The binder covers a patch of helices and loops on a DUF4276 family protein from Micrococcus. Helices from near the start and the end of the target chain supply a mix of nonpolar and charged side chains, with several loops alongside, one of them rich in glycine. The binder is a 73-residue minibinder with two main helices. All structures here are computed, and every verdict on binding comes from a prediction about the interface, with nothing measured.

Target sequence: MAIVVEGQSEKLFVERILAPHLAPGDVYPQAIITKTSVTGRGGGGWRGYRDQLGVLVGQSHWDMVTTMIDFYRSPTGMPGRDLTGSDVGVTVEIQEAALREAFDPEGTTRFRPFLMLHEFEALVLSAASLQDRVLGDQRAAAEIARWVDEASGNPELINGGPNTAPSKRLERLFQDYVKTASGIEILMGAPFDEVRAQCPRFNGWVEDMTAC

Starting binder: MPKFNEKWSEEQKAEWRRQLRKRIAYYERIYEEFGGDANYEYENGLNSKEELDKDFAEIDRLKRVIEKYKKAL

In silico complex, binder last:
């Protein structure tokens, strides 16, 4: 199973948390960081995703080819990026359908793109909401629990504006916050079954990986 | 984890230090892996300058946080 990811934090999440979680069911996800055609690995516009996905979708040996792309600030030029629906949940489904059609117009492949609503850090907020102390801070943990409660217990509904995005909220609460280390530490501090259960879209994506 | 409390029992102090050492060891493994990947990309002309600059800034911040935690032991 191939998961195309934006960067190092998502790669570490797949390797350190998702892969061990899925291994008992004989599901083996492989994180693949996009490359630019000029500079190689990591970050880049839609062209890097397009070229990588074009290769992977054409390979018949993958049980599934999927993505983990943040909905907030998704790559410029991504198919469906400008499409909107009646709410954010419908919008992300419409954009995923446009992505799938761009690489699989006949519907014959195992390409199942996924957009993370709103950012990867929605999972970090989910894990944090399950802990009495987050990075040693009880007041920060209470504040995160309040944000998740205000989102009806669903961290995926915590929006992705430039000042309100999950990542920006974490940076404000924690002066020592380091995305690649602190985010993974927070995620490892809660049972992953409970973390994913709070995130219906993400949970459904994990369920799709475990389907035989 | 809470701030160190001088009024804790010796057992509580020892447990706090054990948890902090675990965090330091975890952060050091990430620092080595991330730093190694970024250095490889830099040396081989892979990745954009913009992305490498972001990566090295995050790696430097991670190093500073690790050193802060080591001083707290």
């Amino acid at each position: 199973m191939a998961i195309v990811v934006e960067g190092q934090s998502e790669k570490l999440f797949v390797e350190r948390i998702l892969a061990p979680h899925l291994a008992p069911g004989d599901v083996y996800p492989q994180a693949i960081i996009t490359k630019t055609s000029v500079t190689g690995r990591g970050g880049g516009g839609w062209r890097g995703y397009r070229d990588q996905l074009g290769v992977l979708v054409g390979q018949s040996h993958w049980d599934m080819v999927t993505t983990m792309i943040d909905f907030y600030r998704s790559p410029t030029g991504m198919p469906g990026r400008d499409l909107t629906g009646s709410d954010v949940g419908v919008t992300v489904e419409i954009q995923e359908a446009a992505l799938r059609e761009a690489f699989d117009p006949e519907g014959t492949t195992r390409f199942r793109p996924f957009l993370m609503l709103h950012e990867f850090e929605a999972l970090v907020l989910s894990a944090a909401s399950l802990q009495d102390r987050v990075l040693g801070d009880q007041r920060a943990a209470a504040e995160i629990a309040r944000w998740v409660d205000e989102a009806s217990g669903n961290p995926e509904l915590i929006n992705g504006g430039p000042n309100t995005a999950p990542s920006k909220r974490l940076e404000r609460l924690f002066q020592d916050y380091v995305k690649t280390a602190s985010g993974i530490e927070i995620l490892m501090g809660a049972p992953f079954d409970e973390v994913r259960a709070q995130c219906p879209r993400f949970n459904g994506w994990v369920e799709d990986m475990t389907a035989c | 984890m809470p701030k160190f409390n001088e009024k804790w029992s010796e057992e509580q102090k020892a447990e706090w230090r054990r948890q902090l050492r675990k965090r330091i060891a975890y952060y050091e493994r990430i620092y080595e892996e991330f730093g190694g990947d970024a250095n490889y990309e830099y040396e081989n002309g892979l990745n954009s300058k913009e992305e490498l600059d972001k990566d090295f800034a995050e790696i430097d911040r991670l190093k500073r946080v690790i050193e802060k935690y080591k001083k707290a032991l």

In the starting model, binder helix 1 lays Arg23, Tyr26, Tyr27, Ile30 and Phe34 along the target stretch from Thr180 to Glu185. On binder helix 2, Glu58, Arg61, Leu62 and Val65 gather around target Val178. Each candidate is made from, and compared with, the incumbent, meaning the best design so far.

## Candidate 1: E41Q

With E41Q in helix 1, the design ranks about the same as the start. Binder Glu41 forms a salt bridge with target Arg41, whereas the neutral glutamine only grazes target Gln8 and Ile33. Binder Asn47 also stops resting against Arg41. These contacts appear dispensable, and the start remains the incumbent.

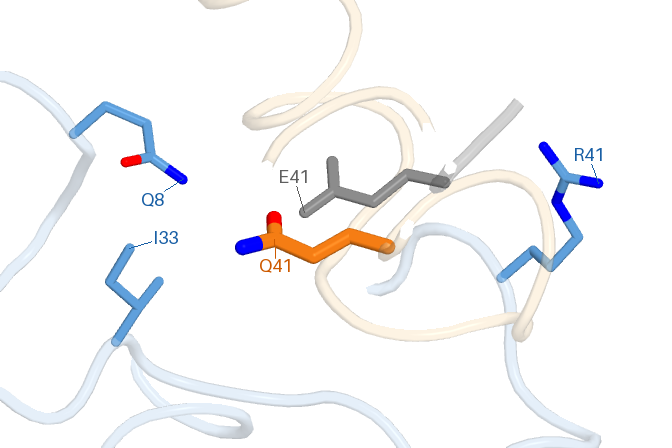
E41Q with target Gln8, Ile33 and Arg41; in close-ups the old side chain is gray, the new one orange and target residues blue. In every panel, a dashed line is a polar contact in that particular model; the discussion ignores those that don't recur across predictions.

## Candidate 2: S48A

The loop mutation S48A leaves predicted binding essentially unchanged. Binder Ser48 brushes target Thr39, and alanine makes equally faint contact with target Thr36 and Gly40. Binder Asn47 again loses its packing against target Arg41. The serine hydroxyl seems to contribute little, and the mutation is not kept.

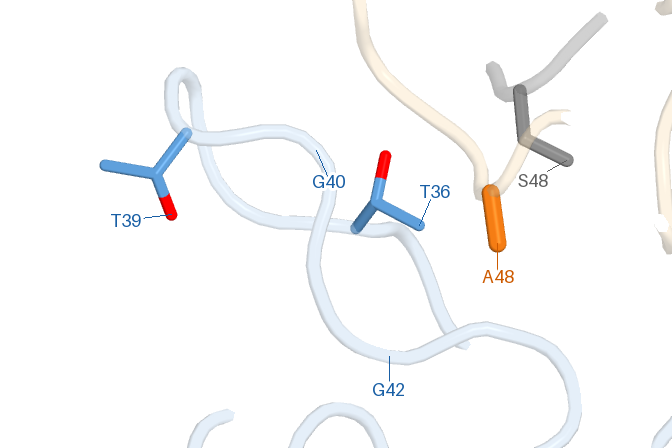
S48A beside target Thr36, Thr39, Gly40 and Gly42.

## Candidate 3: L46F

L46F, in the same loop, ranks level with the incumbent and is set aside. Leucine just reaches target Thr39 and Arg41, while the larger phenylalanine finds no lasting partner. Elsewhere, binder Tyr69 settles against target Asp176, but packing is lost between binder Tyr27 and target Glu185, and between binder Asn47 and target Arg41.

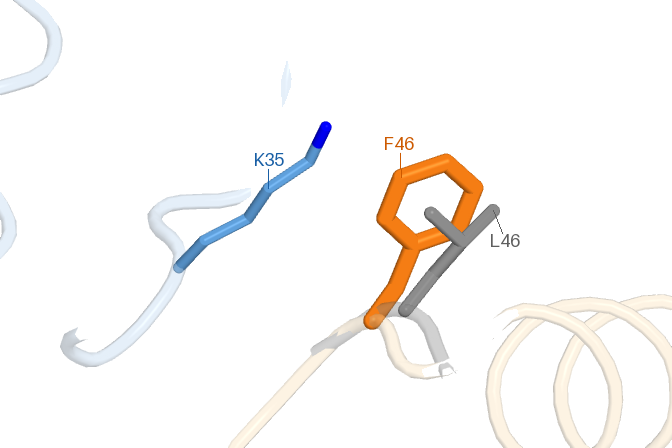
L46F with target Lys35, the old binder superimposed on the new pose.

## Candidate 4: R61K

Predicted binding holds steady with R61K in helix 2, so arginine stays. Binder Arg61 hydrogen-bonds to the backbone of target Gln175 and Tyr177 and lies against target Val178. Lysine gives up only the Gln175 bond. It too offers a nonpolar stem ending in a positive hydrogen-bond donor, which probably makes it an adequate substitute.

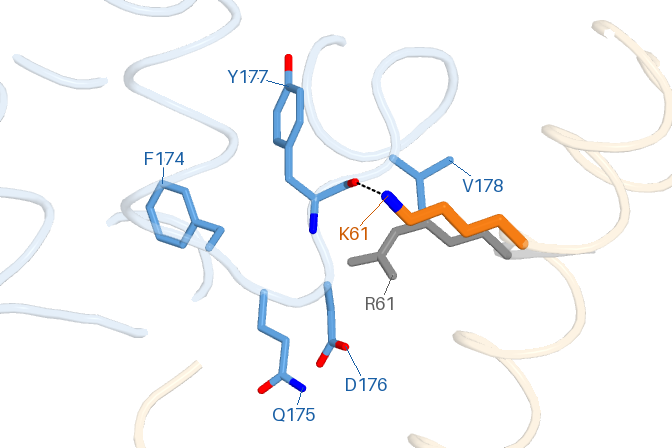
R61K along the target segment from Phe174 to Val178.

## Candidate 5: R29S

R29S in helix 1 ranks higher than the start. Binder Arg29 has no consistent target contact, but serine hydrogen-bonds to target Arg16. A small, neutral hydroxyl plausibly suits the neighbourhood of that arginine better than another long, positive side chain. Binder Asn47 loses its packing against target Arg41 here too. This candidate becomes the incumbent.

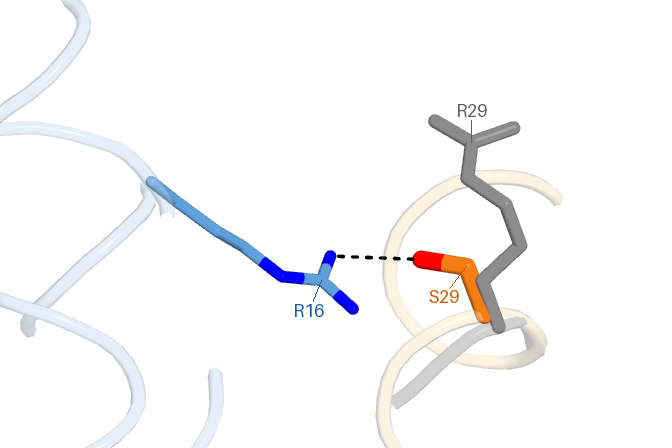
R29S next to target Arg16.

## Candidate 6: L62M

The helix 2 mutation L62M is expected to give a weaker binder and is dropped. Methionine still lies against target Val178, as leucine does, but binder Ile30 and Phe34 both lose their packing with target Thr180. The longer, unbranched side chain may disturb how the neighbouring helix sits, even while keeping its own contact.

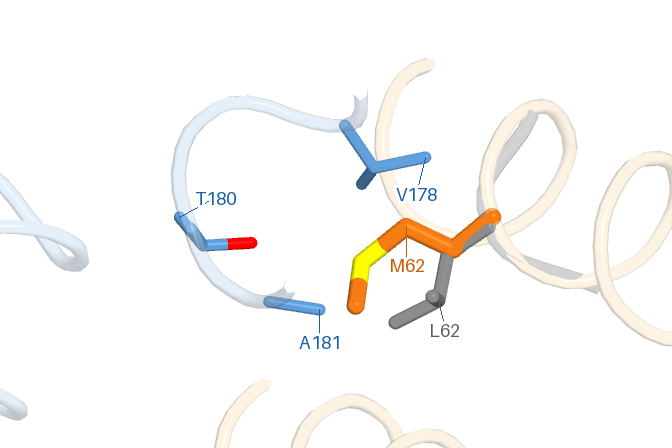
L62M with target Val178, Thr180 and Ala181.

## Candidate 7: L46Q

L46Q makes no appreciable difference to the ranking, and the incumbent stands. In the incumbent, this loop leucine skims target Thr36 and Ser37, and glutamine similarly skims target Val38. Since aromatic and polar replacements are both tolerated, binder position 46 probably bears little of the interface.

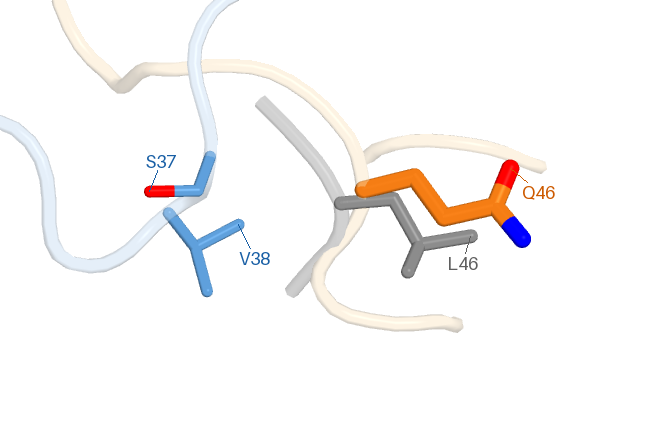
L46Q near target Ser37 and Val38.

## Candidate 8: L62R

Predicted binding is far weaker with L62R, which is discarded. Binder Leu62 rests on target Val178, whereas the arginine variant cannot be placed reliably on the target, so its contacts are unknown. A likely cause is the cost of fitting a long, charged side chain against a nonpolar valine.

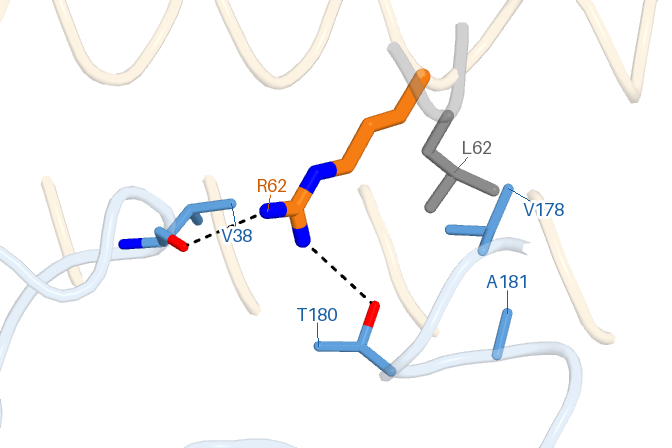
L62R with target Val38, Val178, Thr180 and Ala181.

## Candidate 9: I30M

I30M in helix 1 ranks lower, so isoleucine is retained. Binder Ile30 fits against target Leu12, Thr180 and Ala181, and methionine keeps only Ala181. The hydrogen bond from binder Ser29 to target Arg16 also disappears.

New contacts do not make up the difference: binder Arg23 bonds to the backbone of target Leu135, and binder Glu33 and Arg61 pack against target Leu12 and Val178, respectively. Isoleucine's compact, branched shape seems better suited to bridging the target helices.

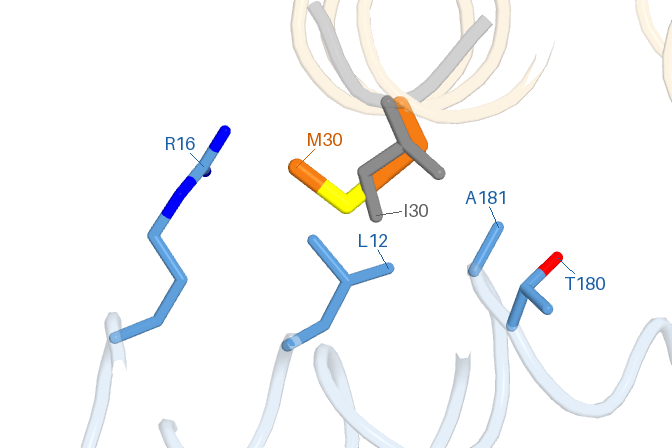
I30M among target Leu12, Arg16, Thr180 and Ala181.

## Candidate 10: Y27H

Y27H in helix 1 is expected to bind about as well as the incumbent and is not adopted. Binder Tyr27 lies against target Ala181 and Glu185 and hydrogen-bonds to target Ser182 and Glu185. The smaller histidine only grazes Ala181 and Glu185. Meanwhile, binder Tyr26 gains packing on Ala181 and hydrogen bonds to the backbone of both these target residues, which may compensate.

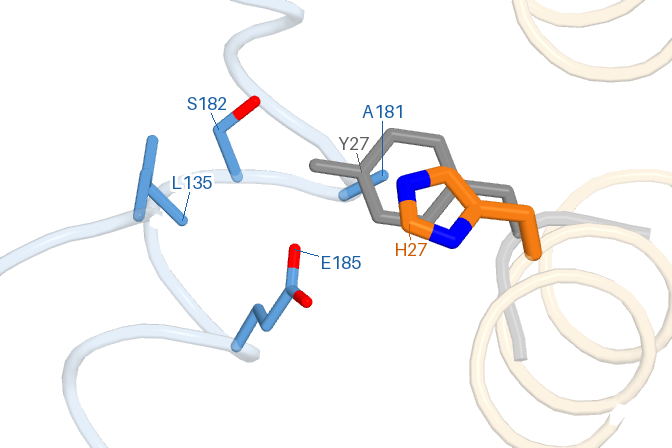
Y27H with target Leu135, Ala181, Ser182 and Glu185.

## Candidate 11: L62F

The L62F candidate ranks far lower and is rejected. Leucine's fit against target Val178 gives way to a complex with no dependable arrangement. Phenylalanine is nonpolar, so hydrophobicity alone does not satisfy this helix 2 position. Together with the methionine and arginine results, this suggests a space closely matched to leucine's size and shape.

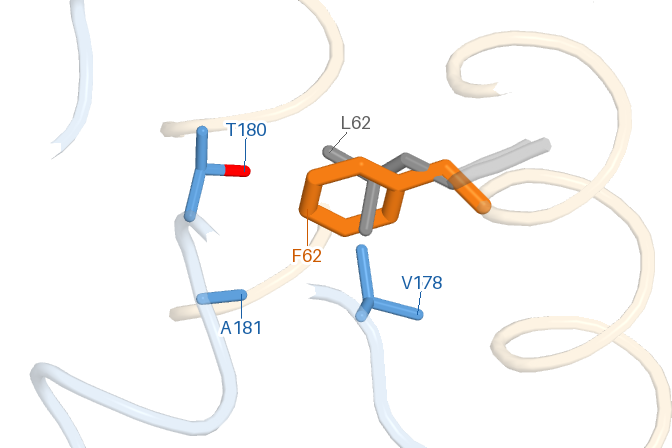
L62F beside target Val178, Thr180 and Ala181.

## Candidate 12: I30Q

I30Q is expected to make a far weaker binder, and the incumbent is kept. Isoleucine contacts target Leu12, Thr180 and Ala181 from helix 1, but the glutamine variant has no trustworthy placement. Like methionine, glutamine lacks isoleucine's branch near the backbone. It also brings a polar amide to a largely nonpolar spot, which may explain the larger penalty.

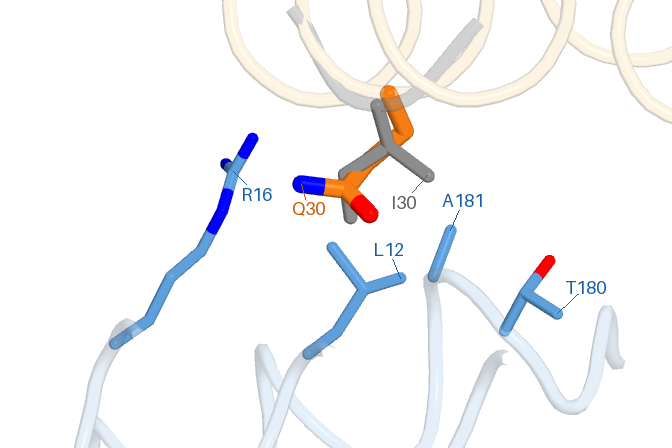
I30Q overlaid on the earlier design's pose, with target Leu12, Arg16, Thr180 and Ala181.

## Candidate 13: K54Y

The ranking hardly moves with K54Y in helix 2. Binder Lys54 has no persistent target partner, and tyrosine merely brushes target Arg41. An aromatic ring can stack against arginine, but this one appears too peripheral to benefit. Lysine stays.

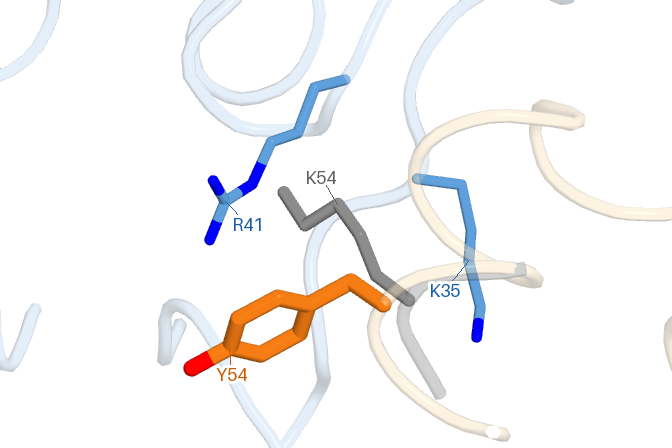
K54Y with target Lys35 and Arg41.

## Candidate 14: E50D

E50D, also in helix 2, leaves predicted binding much as it was and is not carried forward. Binder Glu50 has a glancing contact with target Gly43. Aspartate keeps the charge on a shorter side chain and makes no regular contact, suggesting there is little here to lose.

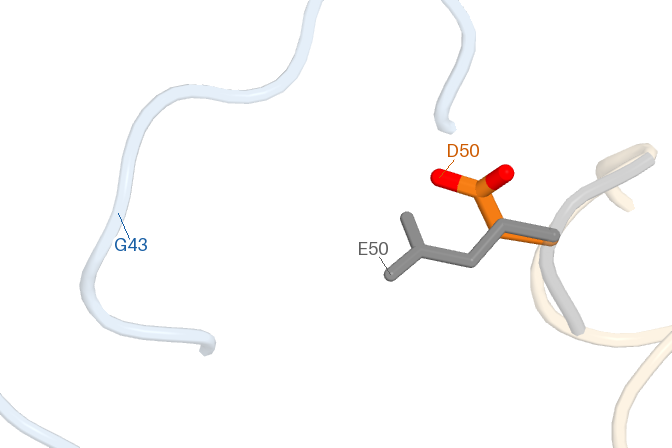
E50D and target Gly43.

## Candidate 15: R61Y

Predicted binding is stronger with R61Y, which joins R29S in the new incumbent. In the previous incumbent, binder Arg61 hydrogen-bonds to the backbone of target Tyr177 but lacks the packing on target Val178 seen at the start. Tyrosine makes both contacts from helix 2. Lysine also makes both in candidate 4 without a gain, so the benefit may come from presenting a broad, rigid ring to the valine.

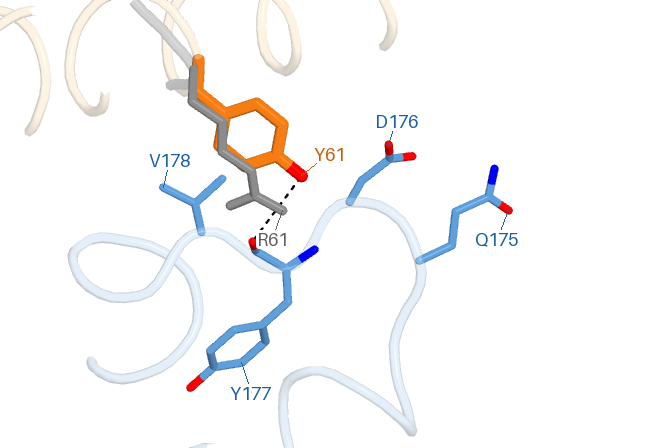
R61Y alongside target Gln175, Asp176, Tyr177 and Val178.

## Candidate 16: Y26L

Y26L in helix 1 ranks far higher and is carried forward. Binder Tyr26 lies against target Ile184, Glu185 and Met188. Leucine keeps Glu185 and Met188, while binder Ile30 takes up the contact with Ile184. Binder Arg23 loses its packing against target Leu135. The smaller aliphatic side chain may let the helix seat more snugly, though these modest shifts do not fully explain so large a gain.

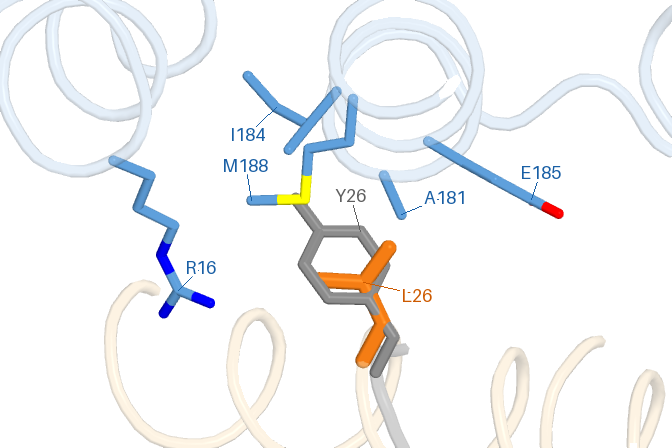
Y26L with target Arg16, Ala181, Ile184, Glu185 and Met188.

## Candidate 17: E51S

With E51S in helix 2, the candidate ranks on a par with the incumbent and does not replace it. Binder Glu51 only skims target Gly42 and Gly43. Serine hydrogen-bonds to target Thr36, and binder Asn47 gains a bond to that residue's backbone. Such bonds on a loop may do little more than replace bonds to water.

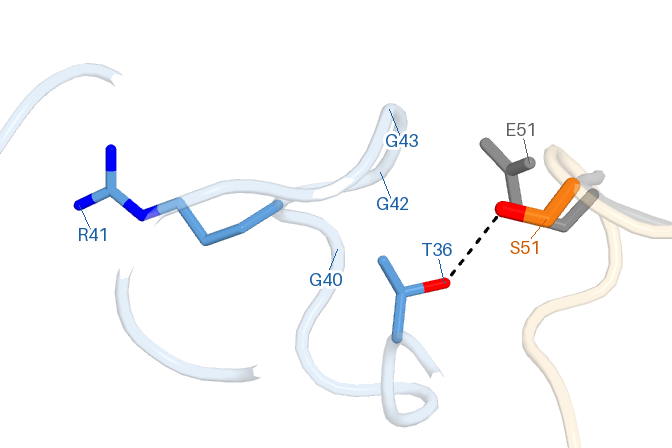
E51S with target Thr36 and the loop from Gly40 to Gly43.

## The resulting design

The best design overall is candidate 16, carrying Y26L+R29S+R61Y. It ranks far higher than the start, and its interface is predicted with confidence.

Final binder: MPKFNEKWSEEQKAEWRRQLRKRIALYESIYEEFGGDANYEYENGLNSKEELDKDFAEIDYLKRVIEKYKKAL

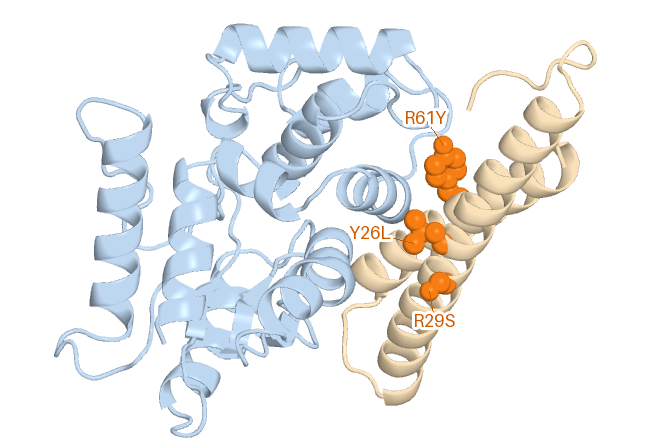
The whole final complex, with the target pale blue, the binder pale orange and side chains that differ from the start as orange spheres.

## What this target wants

The predictions favor closely fitting, branched nonpolar side chains at the centre of the interface. Binder Leu26 meets target Glu185 and Met188, binder Ile30 spans target Leu12, Ala181 and Ile184, and binder Leu62 rests on target Val178. They also favor tyrosine at binder position 61, combining packing on that valine with a bond to the target Tyr177 backbone, and a small polar serine at binder position 29, facing target Arg16.

Salt bridges surround this centre in the final model: binder Arg23 pairs with target Glu185, binder Glu33 with target Lys11 and Arg16, and binder Lys68 with target Asp176. These binder positions are never mutated, so their importance is untested, as is that of the packing residues Phe34 and Val65. Binder Tyr27 is well connected, yet histidine is tolerated there, at least while its neighbour is still Tyr26.

The changes to avoid are methionine at binder position 30 or 62 and, above all, glutamine at 30 or arginine or phenylalanine at 62. The mutations tried at binder positions 41, 46, 48, 50, 51 and 54, mostly near the target's glycine-rich loop, leave predicted binding about the same. The predictions reward a good fit against the target helices and Val178 more than added contacts along that loop.